Recognition of a Potamoivirus chaperonin by a minibinder

The surface that the binder covers on this Potamoivirus chaperonin has two parts: a set of strands bearing many polar and charged side chains, and a largely nonpolar stretch of helix that runs into the C-terminal tail. The binder, 94 residues long, meets them with its first two helices and the connecting loop. All structures and outcomes here are computed predictions, untested by experiment.

Target sequence, possibly one domain of the protein: MLTEQSVIDQITVLEDGQIQVRRANKVLRDGVVIAKEYHRHVVFPGADLSKEDARVQLVGQVLHTPEVVAVYEVAMAPVEKTK

Starting binder: SAKAQFEFFLKQLEAFKELYGGADDIPSKEEKKDIKAKLEVFIERLEEILKALKKSGKAPKEVKLAKKILKAFKKLRKEGVTASSLAEVIKEFV

Each candidate applies one or more swaps to the baseline, the best binder so far.

1. K38V replaces a lysine in the second helix that has no steady contact with the target. For this variant, binding probably deteriorates. No reliable pose emerges, and contacts do not explain the loss, though valine may suit the helix less well.

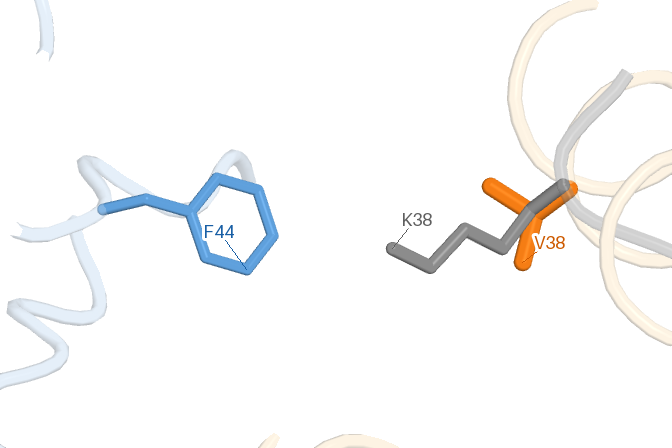
K38V with target F44, showing the old side chain in gray, the new in orange and the target residue in blue. The close-ups each come from a single predicted structure, whose polar contacts are dashed; the text follows the consensus of the predictions, so the two can differ.

2. D25G removes a loop aspartate that lies against target Y38 and forms a salt bridge with target R40. The variant is predicted to associate less readily than the baseline. Its placement is uncertain; the lost charge or a looser loop could be responsible.

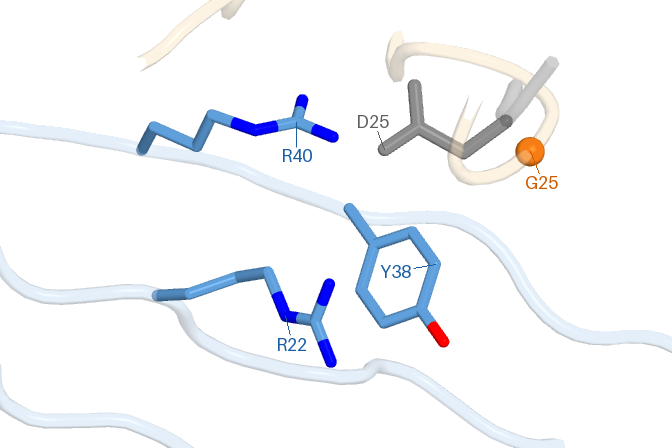
D25G with target R22, Y38 and R40.

3. A15E+I26K+R45M+I49F alters both helices and the loop. Binder A15 and I26 hydrogen-bond through their backbones to target Q20 and Y38 respectively, R45 bonds to the target backbone at A75 and A77, and I49 grazes target V79. The predicted outcome is a much less stable complex, with no dependable pose. Methionine cannot make arginine's hydrogen bonds, one possible cause among several.

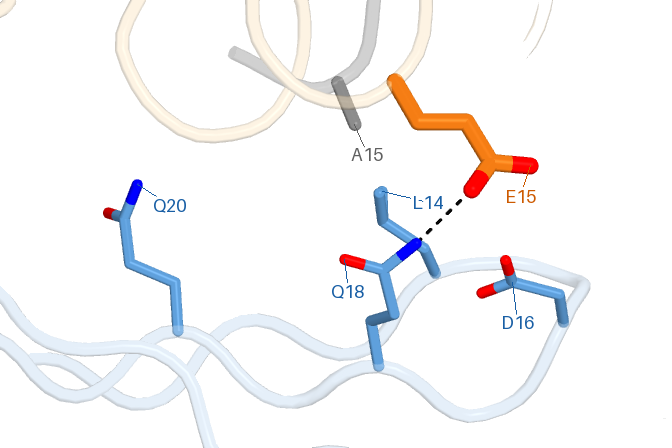
A15E with target L14, D16, Q18 and Q20.

4. Q5A+F8Y+A15R+R45K again changes binder A15 and R45, along with Q5, which bonds to the backbone of target A77 and touches V79, and F8, which rests on target D16, Y72, A75 and M76. Binding probably deteriorates sharply. The binder cannot be placed reliably, perhaps because several contacts around the target helix are disturbed together.

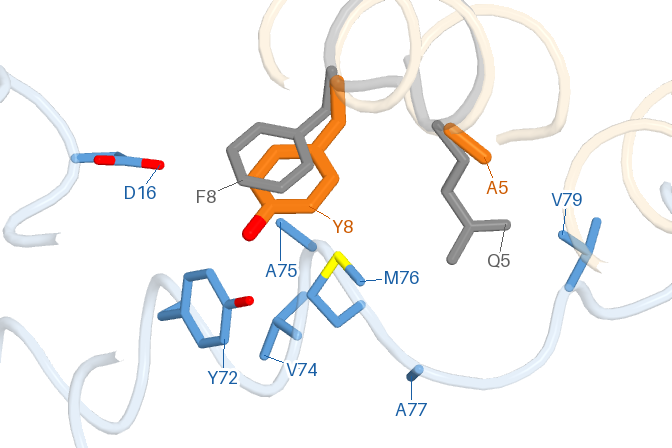
F8Y and Q5A, laid onto the baseline pose, with target D16, Y72, M76 and V79.

5. Q5A+F8Y+F42W+R45K repeats three of those swaps and enlarges binder F42, which has no lasting target contact. This variant is expected to associate far less readily than the baseline. Its pose is again unresolved, casting suspicion on the shared swaps without singling one out.

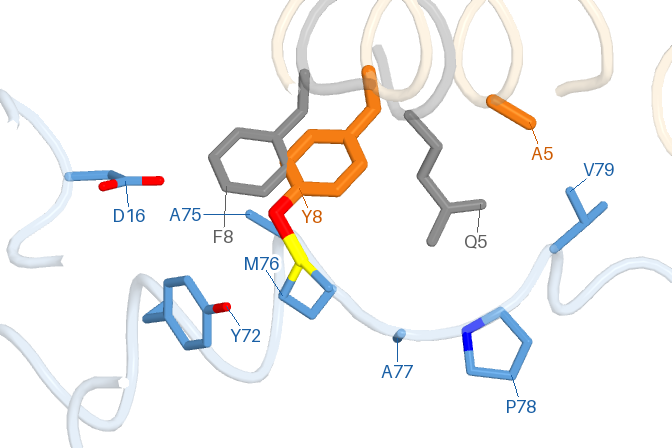
F8Y and Q5A with target Y72, A75, M76 and A77.

6. Q5H changes only the glutamine that reaches target A77 and V79. The computed outcome is a more stable complex, and Q5H enters the baseline. Histidine hydrogen-bonds to the backbone of target A75 and lies against both A75 and V79. Its ring plausibly covers these small nonpolar residues better while still offering the backbone a polar partner.

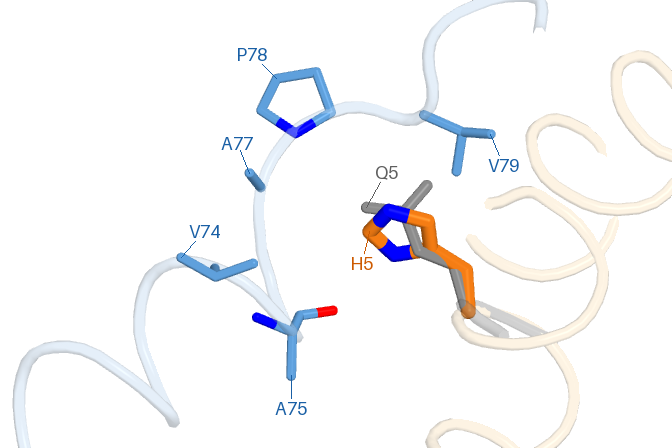
Q5H with target A75, A77 and V79.

7. D25G+S28R+K29R+K55V combines the earlier aspartate swap with changes to binder S28, which touches target E37 and pairs with the backbone of Y38, and to K29 and K55, which skim target E37 and K81 respectively. Binding probably deteriorates. Binder R28 meets target H39, but the other new residues hold no contact. Binder E31 loses its grip on target H39 and R40, which may outweigh new contacts from binder K11 to target E15 and binder D24 to target Y38.

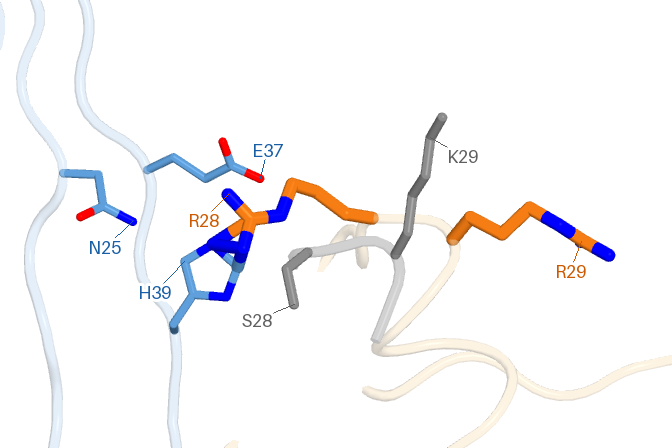
S28R and K29R with target N25, E37 and H39, the old binder laid onto the new pose.

8. L19Q+I26L+S28L+E48T changes binder I26 and S28, both paired with the backbone of target Y38. It also replaces L19, which lies on target Q20 and R40 and bonds to R40 through its backbone, and E48, which touches and hydrogen-bonds to target V79. The swaps are predicted to destabilize the complex greatly. No clear pose remains; losing leucine's nonpolar surface may contribute.

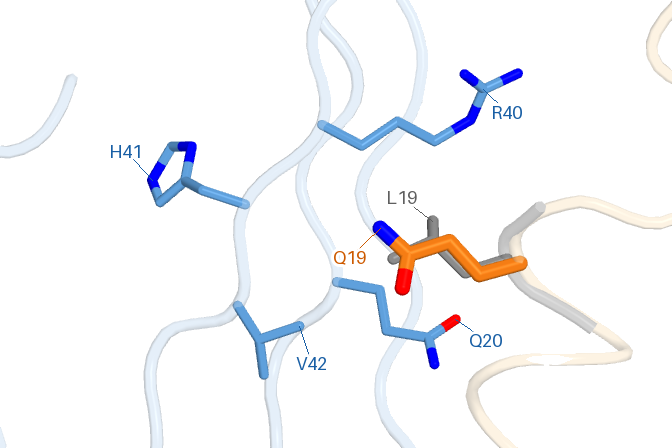
L19Q, laid onto the baseline pose, with target Q20, R40 and V42.

9. H5F+L19Q+Y20Q+K55E replaces the histidine at target A75, the leucine and tyrosine resting on target R40, and the lysine near target K81. Binding probably deteriorates severely, and the pose is uncertain. Phenylalanine lacks histidine's hydrogen-bonding atoms, and the glutamines may cover the arginine poorly.

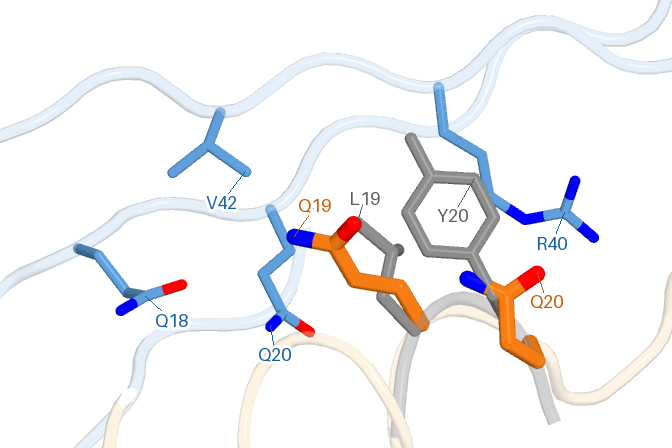
L19Q and Y20Q, laid onto the baseline pose, with target Q18, Q20, R40 and V42.

10. L19V shortens the leucine lying on target Q20 and R40. The variant is predicted to associate far less readily than the baseline, and finds no convincing pose. This single swap suggests that hydrophobicity is insufficient here: leucine's reach, or its greater preference for a helix, seems to matter.

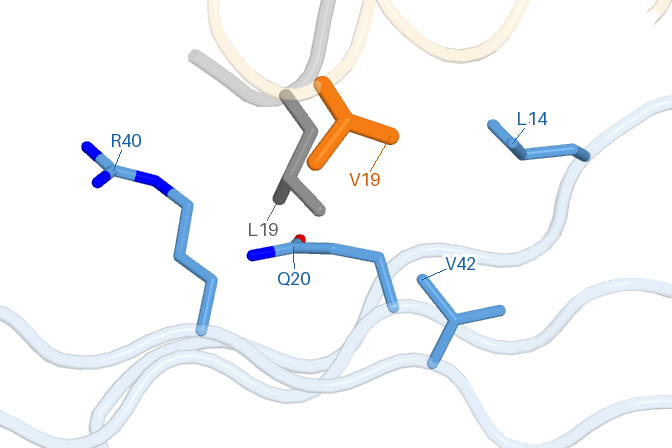
L19V with target L14, Q20, R40 and V42.

11. A2P+G21E+I26Q+K55I changes binder A2 and K55, which brush target V79 and K81 respectively, G21, which has no steady partner, and I26, backbone-bonded to target Y38. Binding probably persists about unchanged, and the baseline stays. Binder P2 and I55 settle onto target V79 and K81, while position 26 loses its bond and binder F8 leaves target D16. Gains and losses may cancel.

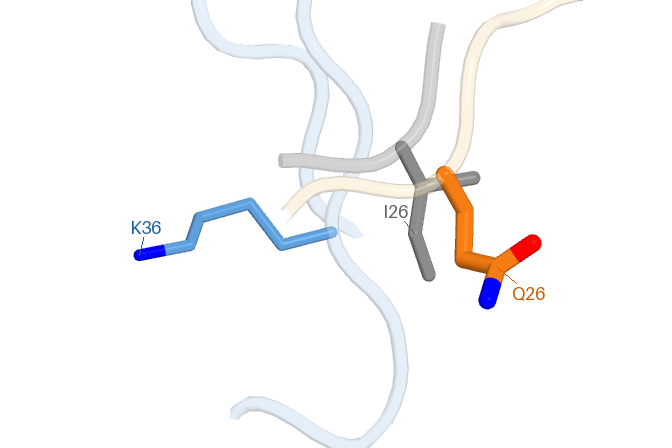
I26Q with target K36.

12. A2P+G22D+K51E+K55V revisits the lightly engaged A2 and K55 and changes binder G22 and K51, neither in steady contact. The predicted outcome is a more stable complex, and all four swaps are kept. Binder E51 now lies against target K81, and V55 against target K81 and T82; P2 only grazes the tail, and D22 has no steady partner in this pose. Better coverage of the lysine-bearing tail, with less positive charge facing it, is a plausible reason.

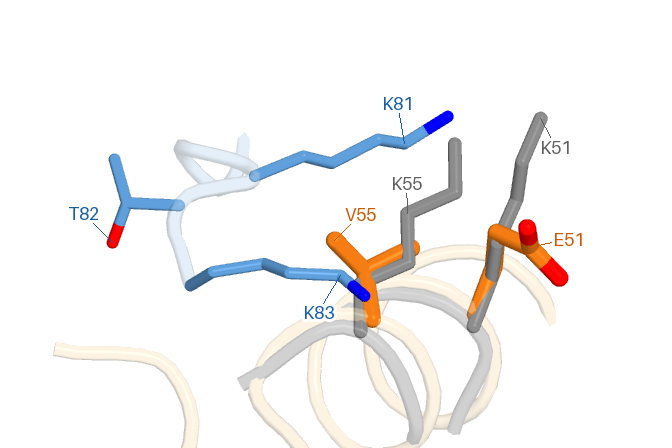
K55V and K51E with target K81, T82 and K83.

13. Q12N+Y20F+E31D+I49F alters binder Q12, hydrogen-bonded to target D16 and Q18; Y20, resting on target R40; E31, which touches target H39 and holds R40 by a salt bridge and a hydrogen bond; and I49, near target V79. Binding probably deteriorates greatly, with no trustworthy pose. Asparagine and aspartate preserve the original chemistry but may be too short to reach the same partners.

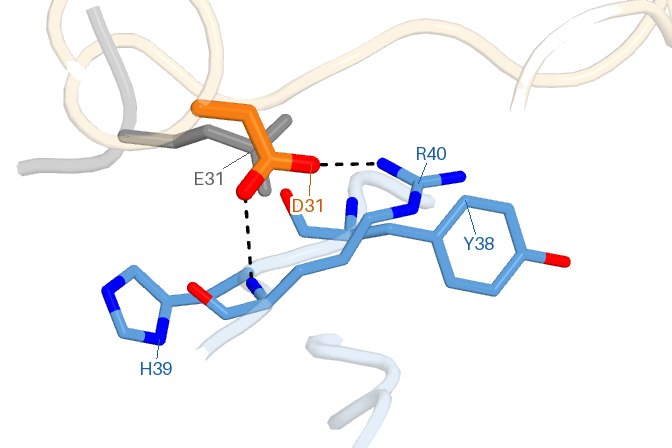
E31D with target Y38, H39 and R40.

14. P27V replaces a loop proline in glancing contact with target E37 and Y38. The variant is expected to associate about as readily as the baseline and is not retained. Valine touches just as lightly, while binder D25 loses target Y38 and R40 and binder I26 loses its backbone bond. These loop contacts appear dispensable in this setting.

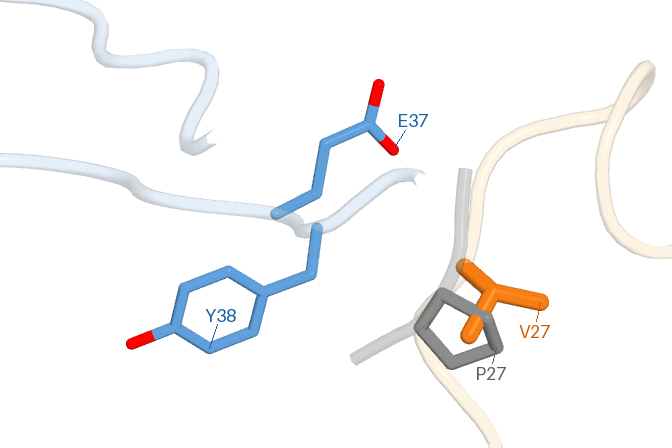
P27V with target E37 and Y38.

15. H5I+P27K+S28W+A52D changes the histidine at target A75, two loop residues beside target Y38, and an alanine against target V79. The computed outcome is strong destabilization of the complex. No pose is well defined, but isoleucine cannot replace histidine's hydrogen bond, and aspartate would put a charge beside a nonpolar valine; either could contribute.

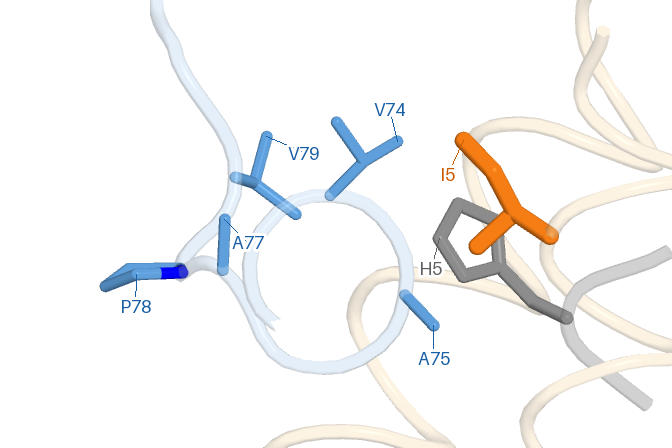
H5I with target A75, A77 and V79.

16. I26E+E30D+R45K+V55K alters binder I26, bonded to target Y38; E30, just reaching target H39; R45, bonded to target A75 and A77 and lying on M76; and V55, against target K81 and T82. Binding probably deteriorates sharply. Binder E26 loses the backbone bond, D30 stays marginal, and K45 bonds to the target backbone at M76 and A77. Binder K55 and E51 release the tail, H5 no longer lies against target A75, and D34 loses its bond to target H39. The damage seems spread across the interface.

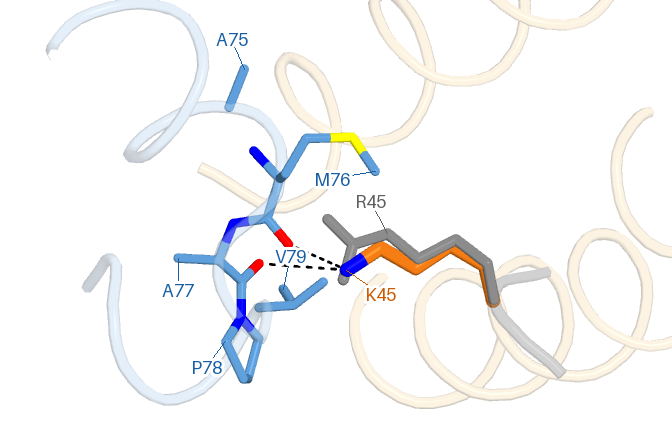
R45K with target A75, M76 and A77.

17. P2S+F16V+E18I+D24G changes binder P2, which brushes target V79 and E80, and E18, which skims target L14, along with F16 and D24, which lack steady contacts. The variant is predicted to associate more readily than the baseline and replaces it. Binder I18 nestles against target L14 and binder L19 gains target V42, while the other new residues contact little or nothing. Binder I26 and S28 lose their backbone bonds to target Y38. A broader nonpolar patch may explain the gain, though no swap is isolated.

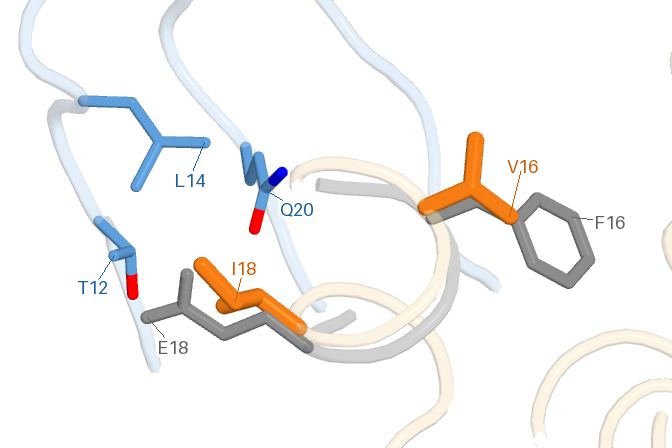
E18I and F16V with target T12, L14 and Q20.

18. A23Q+S28H+E31Q+E48S replaces two loop residues that lightly touch the target strands, plus the glutamates holding target R40 and V79. The predicted outcome is a far less stable complex, without a reliable pose. Binder Q31 cannot form a salt bridge and S48 may fall short of the tail, either of which could matter.

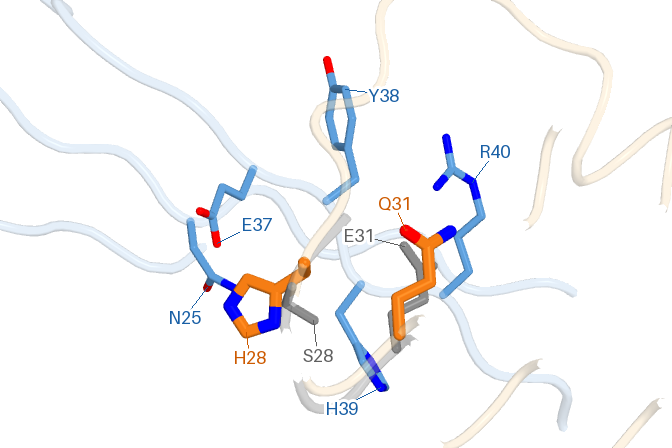
E31Q and S28H, laid onto the baseline pose, with target E37, Y38, H39 and R40.

19. H5Q+Q12E+D22G+V55K puts a charge on the glutamine bonded to target D16 and Q18 and reverts three binder residues: H5 at target A75, V55 on the tail, and D22, which by now forms salt bridges with target R22 and R40. Binding probably deteriorates greatly. The pose shifts: binder Q5 keeps only target V79, E12 and K55 merely graze target M76 and T82 respectively, and G22 has no partner. Binder F8 and R45 also shed contacts with the target helix. Repulsion from target D16 may compound the reversions.

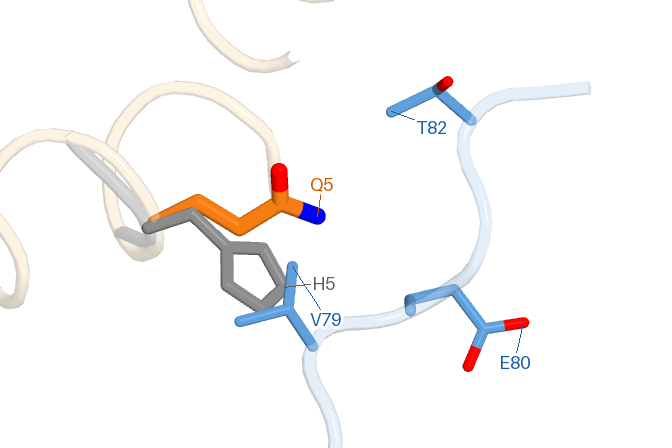
H5Q with target V79, E80 and T82, the old binder laid onto the new pose.

The best design is candidate 17, predicted to bind far better than the start. It carries A2S+Q5H+F16V+E18I+G22D+D24G+K51E+K55V.

Final binder: SSKAHFEFFLKQLEAVKILYGDAGDIPSKEEKKDIKAKLEVFIERLEEILEALKVSGKAPKEVKLAKKILKAFKKLRKEGVTASSLAEVIKEFV

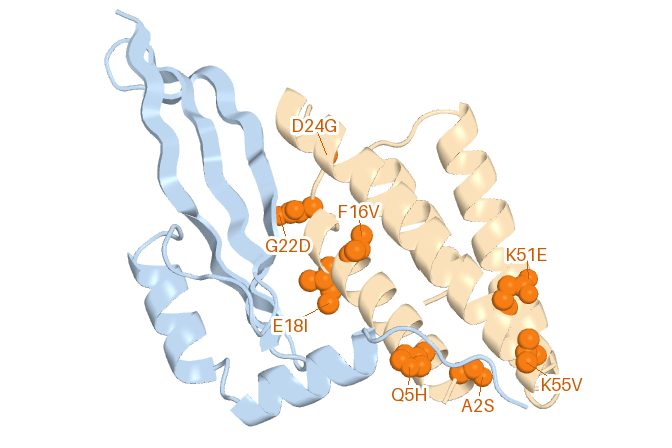
The final complex, with the target pale blue, the binder pale orange and side chains that differ from the start as orange spheres.

On the strands, the predictions favor surrounding target R40 with nonpolar surface and negative charge. Binder L19 and Y20 supply the surface, with I18 extending it to target L14, while binder D22 and E31 supply the charge. Binder Q12 offers a neutral amide to target D16 and Q18, and binder E30 and D34 engage target H39.

Along the target helix and tail, they favor side chains that both pack and hydrogen-bond to exposed backbone, as binder H5, R45 and E48 do. These are supported by an aromatic residue at binder position 8, a small nonpolar one at 52, and glutamate at 51 and valine at 55 beside target K81.

Single swaps support histidine over glutamine at binder position 5 and leucine over valine at 19, and argue against K38V and D25G in the starting binder. More tentatively, since the evidence comes from combined swaps, the predictions favor avoiding shorter side chains at binder positions 12, 31, 45 and 48, a polar residue at 19, and like charges opposite target D16 or K81.